Mutating an antibody Fv against Staphylococcus aureus TcaA

The starting design is an antibody Fv that sits against a largely helical face of TcaA, the teicoplanin resistance associated membrane protein of Staphylococcus aureus. Every structure and binding outcome here is predicted, not measured.

Target sequence: MKNKLIEFFAGYSLANNAAFNQSDFDFVSSYIKKGSSFYDDVKKRVSKGSLMMISSPQIIDAEKHGDKITATVRLINENGKQVDKEYELEQGSQDRLQLIKTSEK

Starting design: VH: QVQLQESGPGLVAPSQSLSITCTVSGFSISYIPINWVRQPPGKGLEWLGMIFPGGATTYNSALKSRLSISKDNSKSQVFLKMNSLHTDDTARYYCARTGEEGILYWGQGTTVTVSS VL: DIVLTQSPASLSASVGETVTITCRASGNIDEDLAWYQQKQGKSPQLLVYYASELKDGVPSRFSGSGSGTQYSLKINSLQPDDFGSYYCQHHDYIFTFGGGTKLEIK

The predicted pose of the binder on its target:
Amino acid sequence: MKNKLIEFFAGYSLANNAAFNQSDFDFVSSYIKKGSSFYDDVKKRVSKGSLMMISSPQIIDAEKHGDKITATVRLINENGKQVDKEYELEQGSQDRLQLIKTSEK
Amino acid sequence: QVQLQESGPGLVAPSQSLSITCTVSGFSISYIPINWVRQPPGKGLEWLGMIFPGGATTYNSALKSRLSISKDNSKSQVFLKMNSLHTDDTARYYCARTGEEGILYWGQGTTVTVSS
Amino acid sequence: DIVLTQSPASLSASVGETVTITCRASGNIDEDLAWYQQKQGKSPQLLVYYASELKDGVPSRFSGSGSGTQYSLKINSLQPDDFGSYYCQHHDYIFTFGGGTKLEIK
Repeated sequence: MKNKLIEFFAGYSLANNAAFNQSDFDFVSSYIKKGSSFYDDVKKRVSKGSLMMISSPQIIDAEKHGDKITATVRLINENGKQVDKEYELEQGSQDRLQLIKTSEK
Repeated sequence: QVQLQESGPGLVAPSQSLSITCTVSGFSISYIPINWVRQPPGKGLEWLGMIFPGGATTYNSALKSRLSISKDNSKSQVFLKMNSLHTDDTARYYCARTGEEGILYWGQGTTVTVSS
Repeated sequence: DIVLTQSPASLSASVGETVTITCRASGNIDEDLAWYQQKQGKSPQLLVYYASELKDGVPSRFSGSGSGTQYSLKINSLQPDDFGSYYCQHHDYIFTFGGGTKLEIK
């Protein structure tokens, strides 16, 4: 599970930053569960240019509860500051991971 | 074990198209962007482009008009196509997975010679 | 797009010497810079990431440094195995390589 989360966040961080740099939500859309409030929030932020950047993601902690995974990720944000964010992921069919929620820790 | 293996035509005539397949194992291209990089003989590394898990692509702006990257997640394969080949396109072609911090993990590469 | 200017393009040095290779970015890259070593006929191998972090297993005689637009790779006490080419790399939604430095035995 930890290796899969590391792969996920490595790809997600690059895709997220590409989406904002290119003003194109499709770069990141596959990482986020369609229908979640987070999906709509990120799509809106990209369209408005309300910058949200992710650098150097490091998995600090992770817990699995059924089909949901909570991960604490240490990252550098758009202001150049190190922050810890909590992400909720849903594990769907064929163990596909998608983000559904994030919050500050 | 993470592995990337390139498979290409070896020799191609000028003005034709190049197609190279990258087959991966030990990780999922459903989460990991894949890069293409080339290296002409005796010269440096040149990034060609990247495909993101959802299918969105970015390309080297100098080569963008001739490049197309696509993939098939079910086969764990990524494809590079380059049109209108010139002898300057002779190079070793690599696919590379993107790791944390944008670090690249490279395949062996495959040599493509463009010659009449 | 960020351009990386790497210098020198080639360098001759003797075993035991210390060499420094530089990489200048056309804009601030916030230490998102990696260094790769490529031996003839082989794929590039990571040495340093995030400007100064050594990959596990890389000898401590390698060190990376820099910030903003100016970065360097230093190799102390050159060994025969250190000869080859070195590339700096930056990334965001595109990837960029420096032009390379060929390190040859004197």

Numbering is sequential along each chain, rather than following an antibody scheme. In CDR-H2, heavy-chain F52 lies against a hydrophobic patch of target L14, A15, A18 and F27. In CDR-H3, heavy-chain R97 forms a salt bridge with target E7, and in CDR-L3, light-chain Y93 rests on target A18, N21 and Q22. Each design is made from, and compared with, the best so far, called the parent.

For the heavy-chain F52L design, the predicted strength of binding shrinks sharply. Leucine is hydrophobic too, but probably covers less of the patch than the broad phenyl ring. The variant cannot be placed reliably on the target, so its contacts are unknown, and the starting design remains the parent.

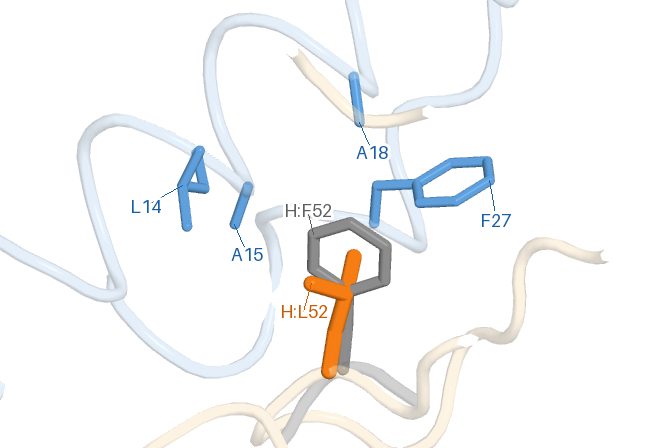
Heavy-chain F52L is laid onto the parent's pose, with the old side chain gray, the new one orange and target L14, A15, A18 and F27 blue. Each close-up shows one of several predicted models, with close polar atoms joined by dashes; only those that persist from model to model count as bonds in the text.

Carrying light-chain D30Y, the binder is expected to attach more firmly. The CDR-L1 aspartate has no stable contact, whereas tyrosine reaches target I76 and G80 and makes a backbone hydrogen bond with target S56. Light-chain D32 also gains contacts with target S55 and S56, although some heavy-chain contacts go. The ring probably helps by covering nonpolar surface that aspartate cannot use. This design becomes the parent.

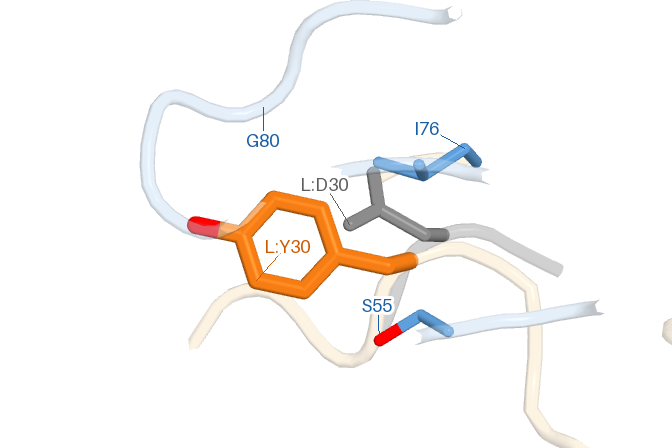
Light-chain D30Y is shown with target S55, I76 and G80, the old binder laid onto the new pose.

The design with heavy-chain F52Y and light-chain Y30F and D92L is no different from the parent in predicted binding. Both swapped rings keep their packing partners, suggesting that the ring matters more than the hydroxyl. In CDR-L3, light-chain L92 retains a hydrogen bond to target N17, through backbone, and meets target M53. However, hydrogen bonds to target S55 and S56 disappear. The parent stays.

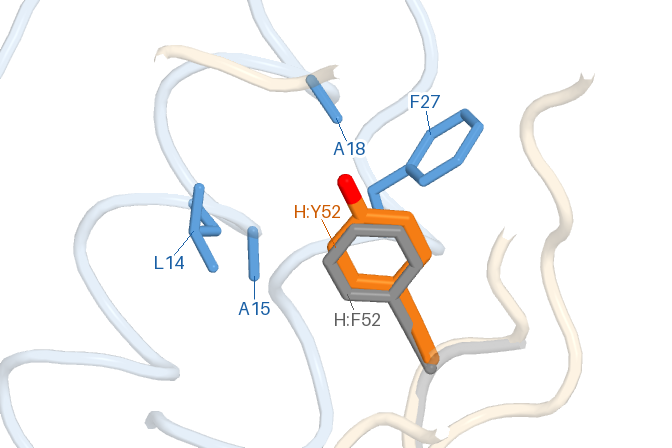
Heavy-chain F52Y is shown with target L14, A15, A18 and F27.

According to the structural model, light-chain Y93S decreases binding. Serine preserves the hydrogen bond to target N21 and still touches target A18, but loses the tyrosine's packing against target N17 and N21. A hydroxyl alone seems insufficient on this helix, and the mutation is dropped.

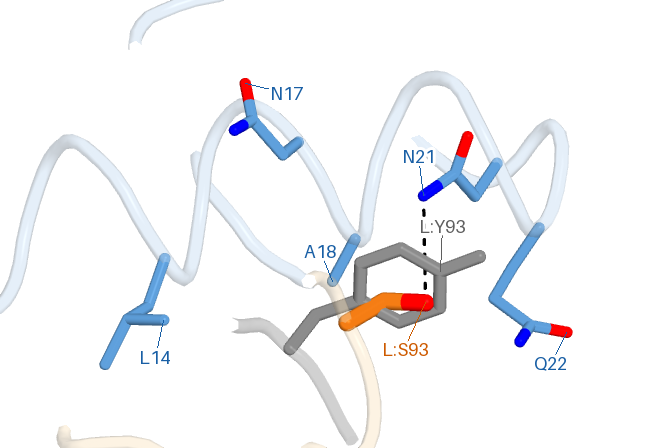
Light-chain Y93S is shown with target L14, N17, A18, N21 and Q22.

With light-chain Y93T, predicted binding goes down steeply. Threonine keeps only the contact with target A18, losing even the hydrogen bond to target N21, and CDR-L1 loses bonds to target S55 and S56. That may explain why it fares worse than serine. Tyrosine is retained.

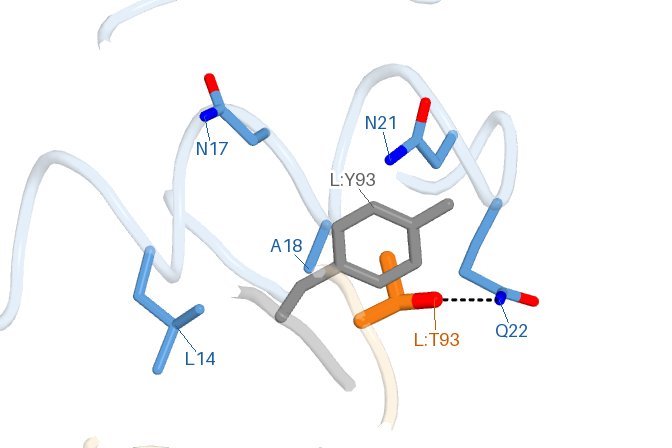
Light-chain Y93T is shown with target L14, N17, A18, N21 and Q22.

For heavy-chain F52L, now made in the parent carrying light-chain D30Y, the computed strength of binding shrinks. Leucine reaches target A15 and F27 but not L14 or A18, supporting the idea that it takes a ring to span this patch. The parent keeps phenylalanine.

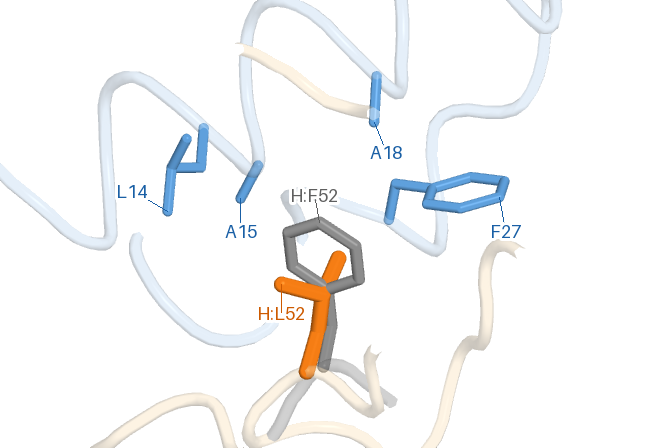
Heavy-chain F52L is shown with target L14, A15, A18 and F27.

Carrying heavy-chain I103L and light-chain D32A, the binder is predicted to hold the target more firmly. Heavy-chain position 103, in CDR-H3, makes no lasting contact either way. In CDR-L1, alanine gives up the aspartate's hydrogen bonds to target S55 and S56 and only grazes the latter. The contacts do not explain the gain, and neither mutation can be credited alone. Both are carried forward.

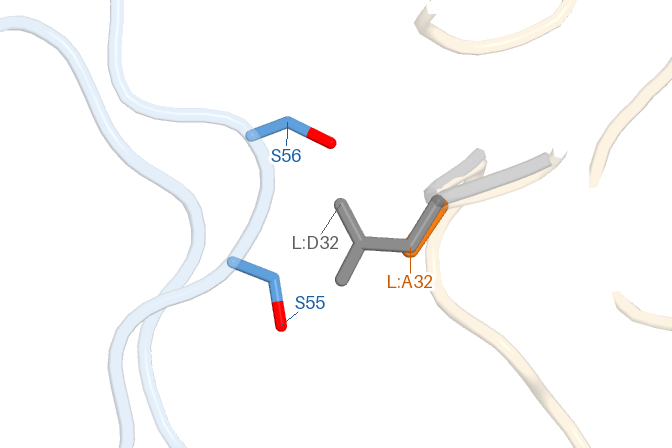
Light-chain D32A is shown with target S55 and S56.

The design with heavy-chain A56P and E101G and light-chain H91F is modelled as a much stronger binder than the parent. The CDR-H2 proline adds target D26 to the alanine's contact with target F27. In CDR-H3, a glutamate brushing target I6 gives way to a glycine brushing target A10. In CDR-L3, phenylalanine settles against target A10 and L14, where histidine hardly reaches L14. Heavy-chain M50 and light-chain Y49 also gain packing, on target L14 and I6 respectively. Fuller burial of nonpolar surface is a plausible cause, though no mutation is tested alone. This becomes the parent.

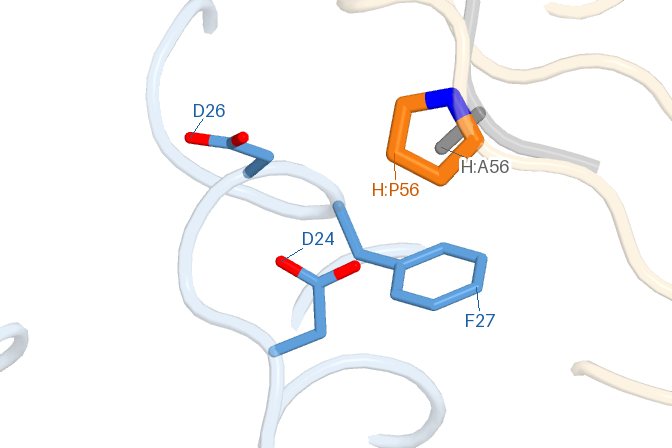
Heavy-chain A56P is shown with target D24, D26 and F27.

According to the model, combining heavy-chain S30N, R97N and Y105E decreases binding. Heavy-chain positions 30 and 105 have no regular partner before or after, while the short, neutral asparagine at 97 loses the salt bridge to target E7. That is the likeliest cause, although it is not isolated and some light-chain contacts also go. The parent is unchanged.

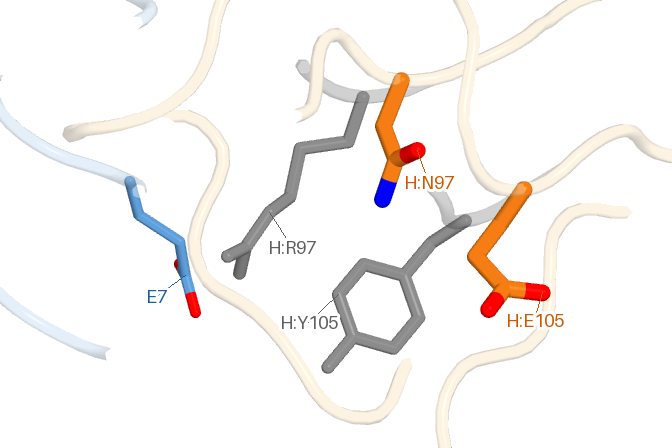
Heavy-chain R97N and Y105E are shown with target E7.

With heavy-chain Y31D and light-chain A32T and F95M, predicted binding stays put. In CDR-H1, aspartate trades the ring's packing against target R96 for a salt bridge to it. Threonine adds contact with target S55, and the CDR-L3 methionine takes over the phenylalanine's place on target L14. These look like even exchanges, and none is kept.

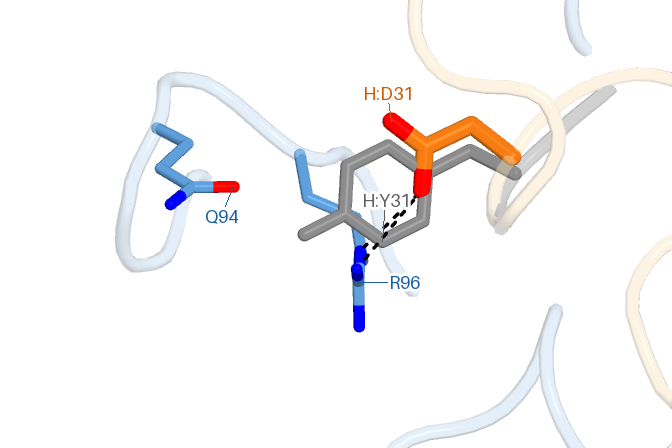
Heavy-chain Y31D is shown with target Q94 and R96.

For the design with heavy-chain Y105V and light-chain Y50F, the expected strength of binding persists. Heavy-chain position 105 still has no consistent contact. In CDR-L2, phenylalanine covers target S56 and P57 as tyrosine does and adds target A10, so the hydroxyl appears dispensable. The parent stands.

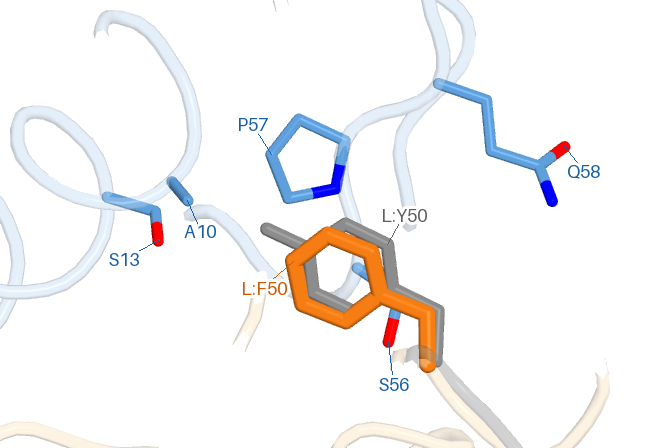
Light-chain Y50F is shown with target A10, S13, S56, P57 and Q58.

Carrying heavy-chain S30T and Y31S and light-chain E31K, the binder is predicted to attach about as firmly. The new CDR-H1 residues only skim the target near its R96. Light-chain position 31 keeps its backbone hydrogen bond to target S56, which may be why reversing its charge is tolerated. These mutations are set aside.

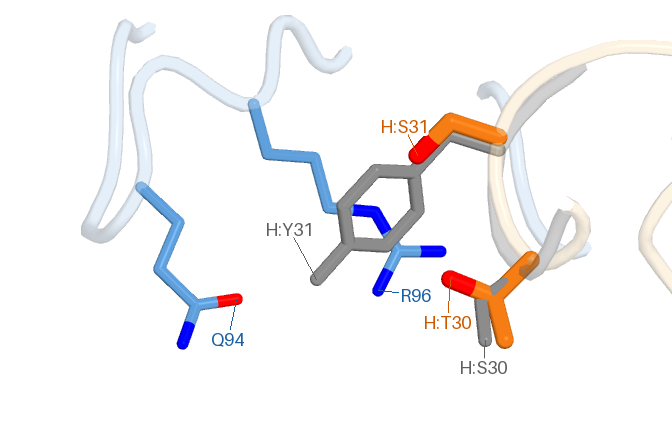
Heavy-chain Y31S and S30T are shown with target Q94 and R96.

The design with heavy-chain F52G and light-chain A32H is computed to be a far weaker binder than the parent. Glycine removes the ring from the hydrophobic patch, and histidine may crowd the loop around target S56. With no dependable model of the complex, the blame cannot be divided. Neither is kept.

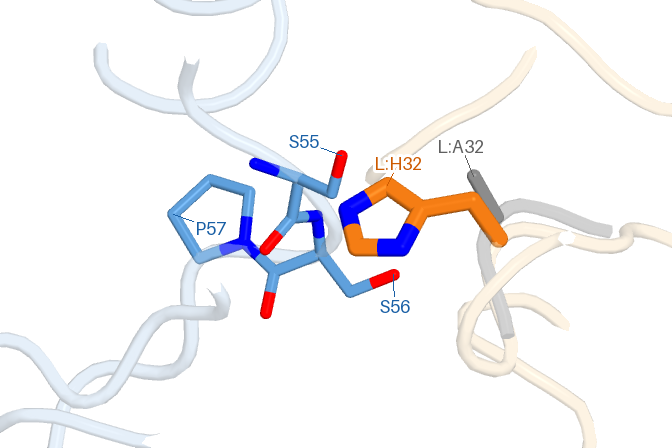
Light-chain A32H is laid onto the parent's pose beside target S55, S56 and P57.

According to the model, heavy-chain Y31S alone leaves binding essentially unaffected. Serine only brushes target Y31 and R96, so the tyrosine's packing against that arginine apparently contributes little. The parent stays.

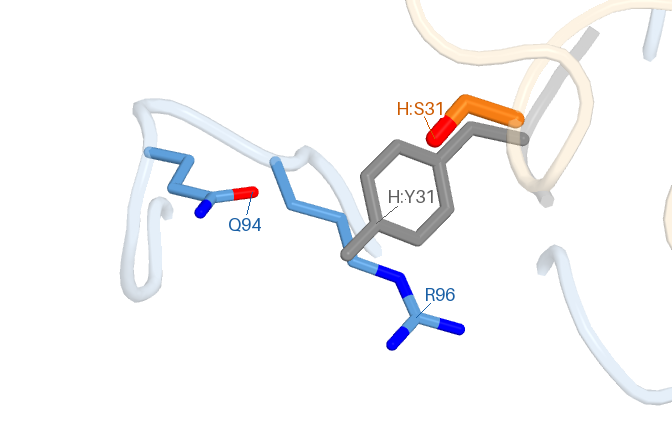
Heavy-chain Y31S is shown with target Q94 and R96.

With heavy-chain P56V and G99I, predicted binding goes down a long way. Valine still meets target D26 and F27, and the CDR-H3 isoleucine, like the glycine, scarcely reaches target A10. Elsewhere CDR-H1 gains contacts, but heavy-chain E100 leaves target I6 and light-chain Y30 loses target S56 and I76. Replacing proline or glycine may reshape a loop and shift the Fv. The design is dropped.

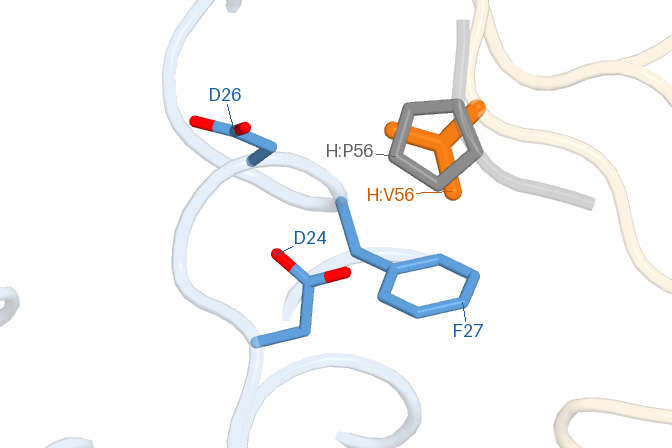
Heavy-chain P56V is shown with target D24, D26 and F27.

The best design overall carries heavy-chain A56P, E101G and I103L with light-chain D30Y, D32A and H91F. It is predicted to bind far better than the start, with a confidently modelled interface.

Final design: VH: QVQLQESGPGLVAPSQSLSITCTVSGFSISYIPINWVRQPPGKGLEWLGMIFPGGPTTYNSALKSRLSISKDNSKSQVFLKMNSLHTDDTARYYCARTGEGGLLYWGQGTTVTVSS VL: DIVLTQSPASLSASVGETVTITCRASGNIYEALAWYQQKQGKSPQLLVYYASELKDGVPSRFSGSGSGTQYSLKINSLQPDDFGSYYCQHFDYIFTFGGGTKLEIK

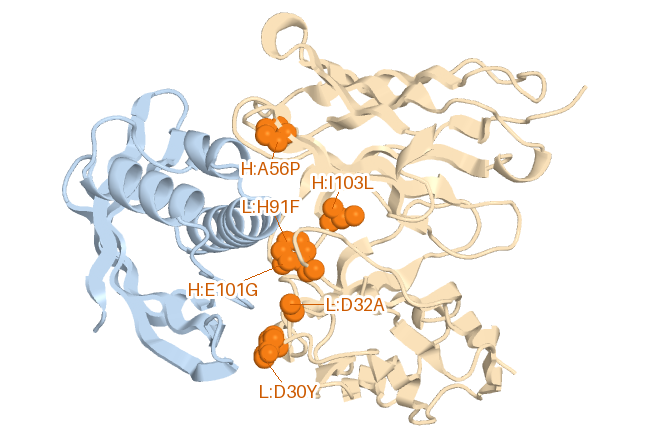
The final complex is shown with the target pale blue, the binder pale orange and the side chains that differ from the start as orange spheres.

Against TcaA, the predictions favor aromatic rings at heavy-chain 52, across target L14, A15, A18 and F27; at light-chain 93, along target N17, A18 and N21; and at light-chain 30, over target I76 and G80. On the evidence of grouped mutations, they also favor heavy-chain R97 opposite target E7, light-chain F91 on target A10 and L14, a small residue at light-chain 32, and heavy-chain P56, G99 and G101. Heavy-chain 31 tolerates varied side chains. The changes to avoid are smaller, nonaromatic residues at heavy-chain 52 or light-chain 93 and, less certainly, loss of the salt bridge or added bulk at heavy-chain 99 or light-chain 32.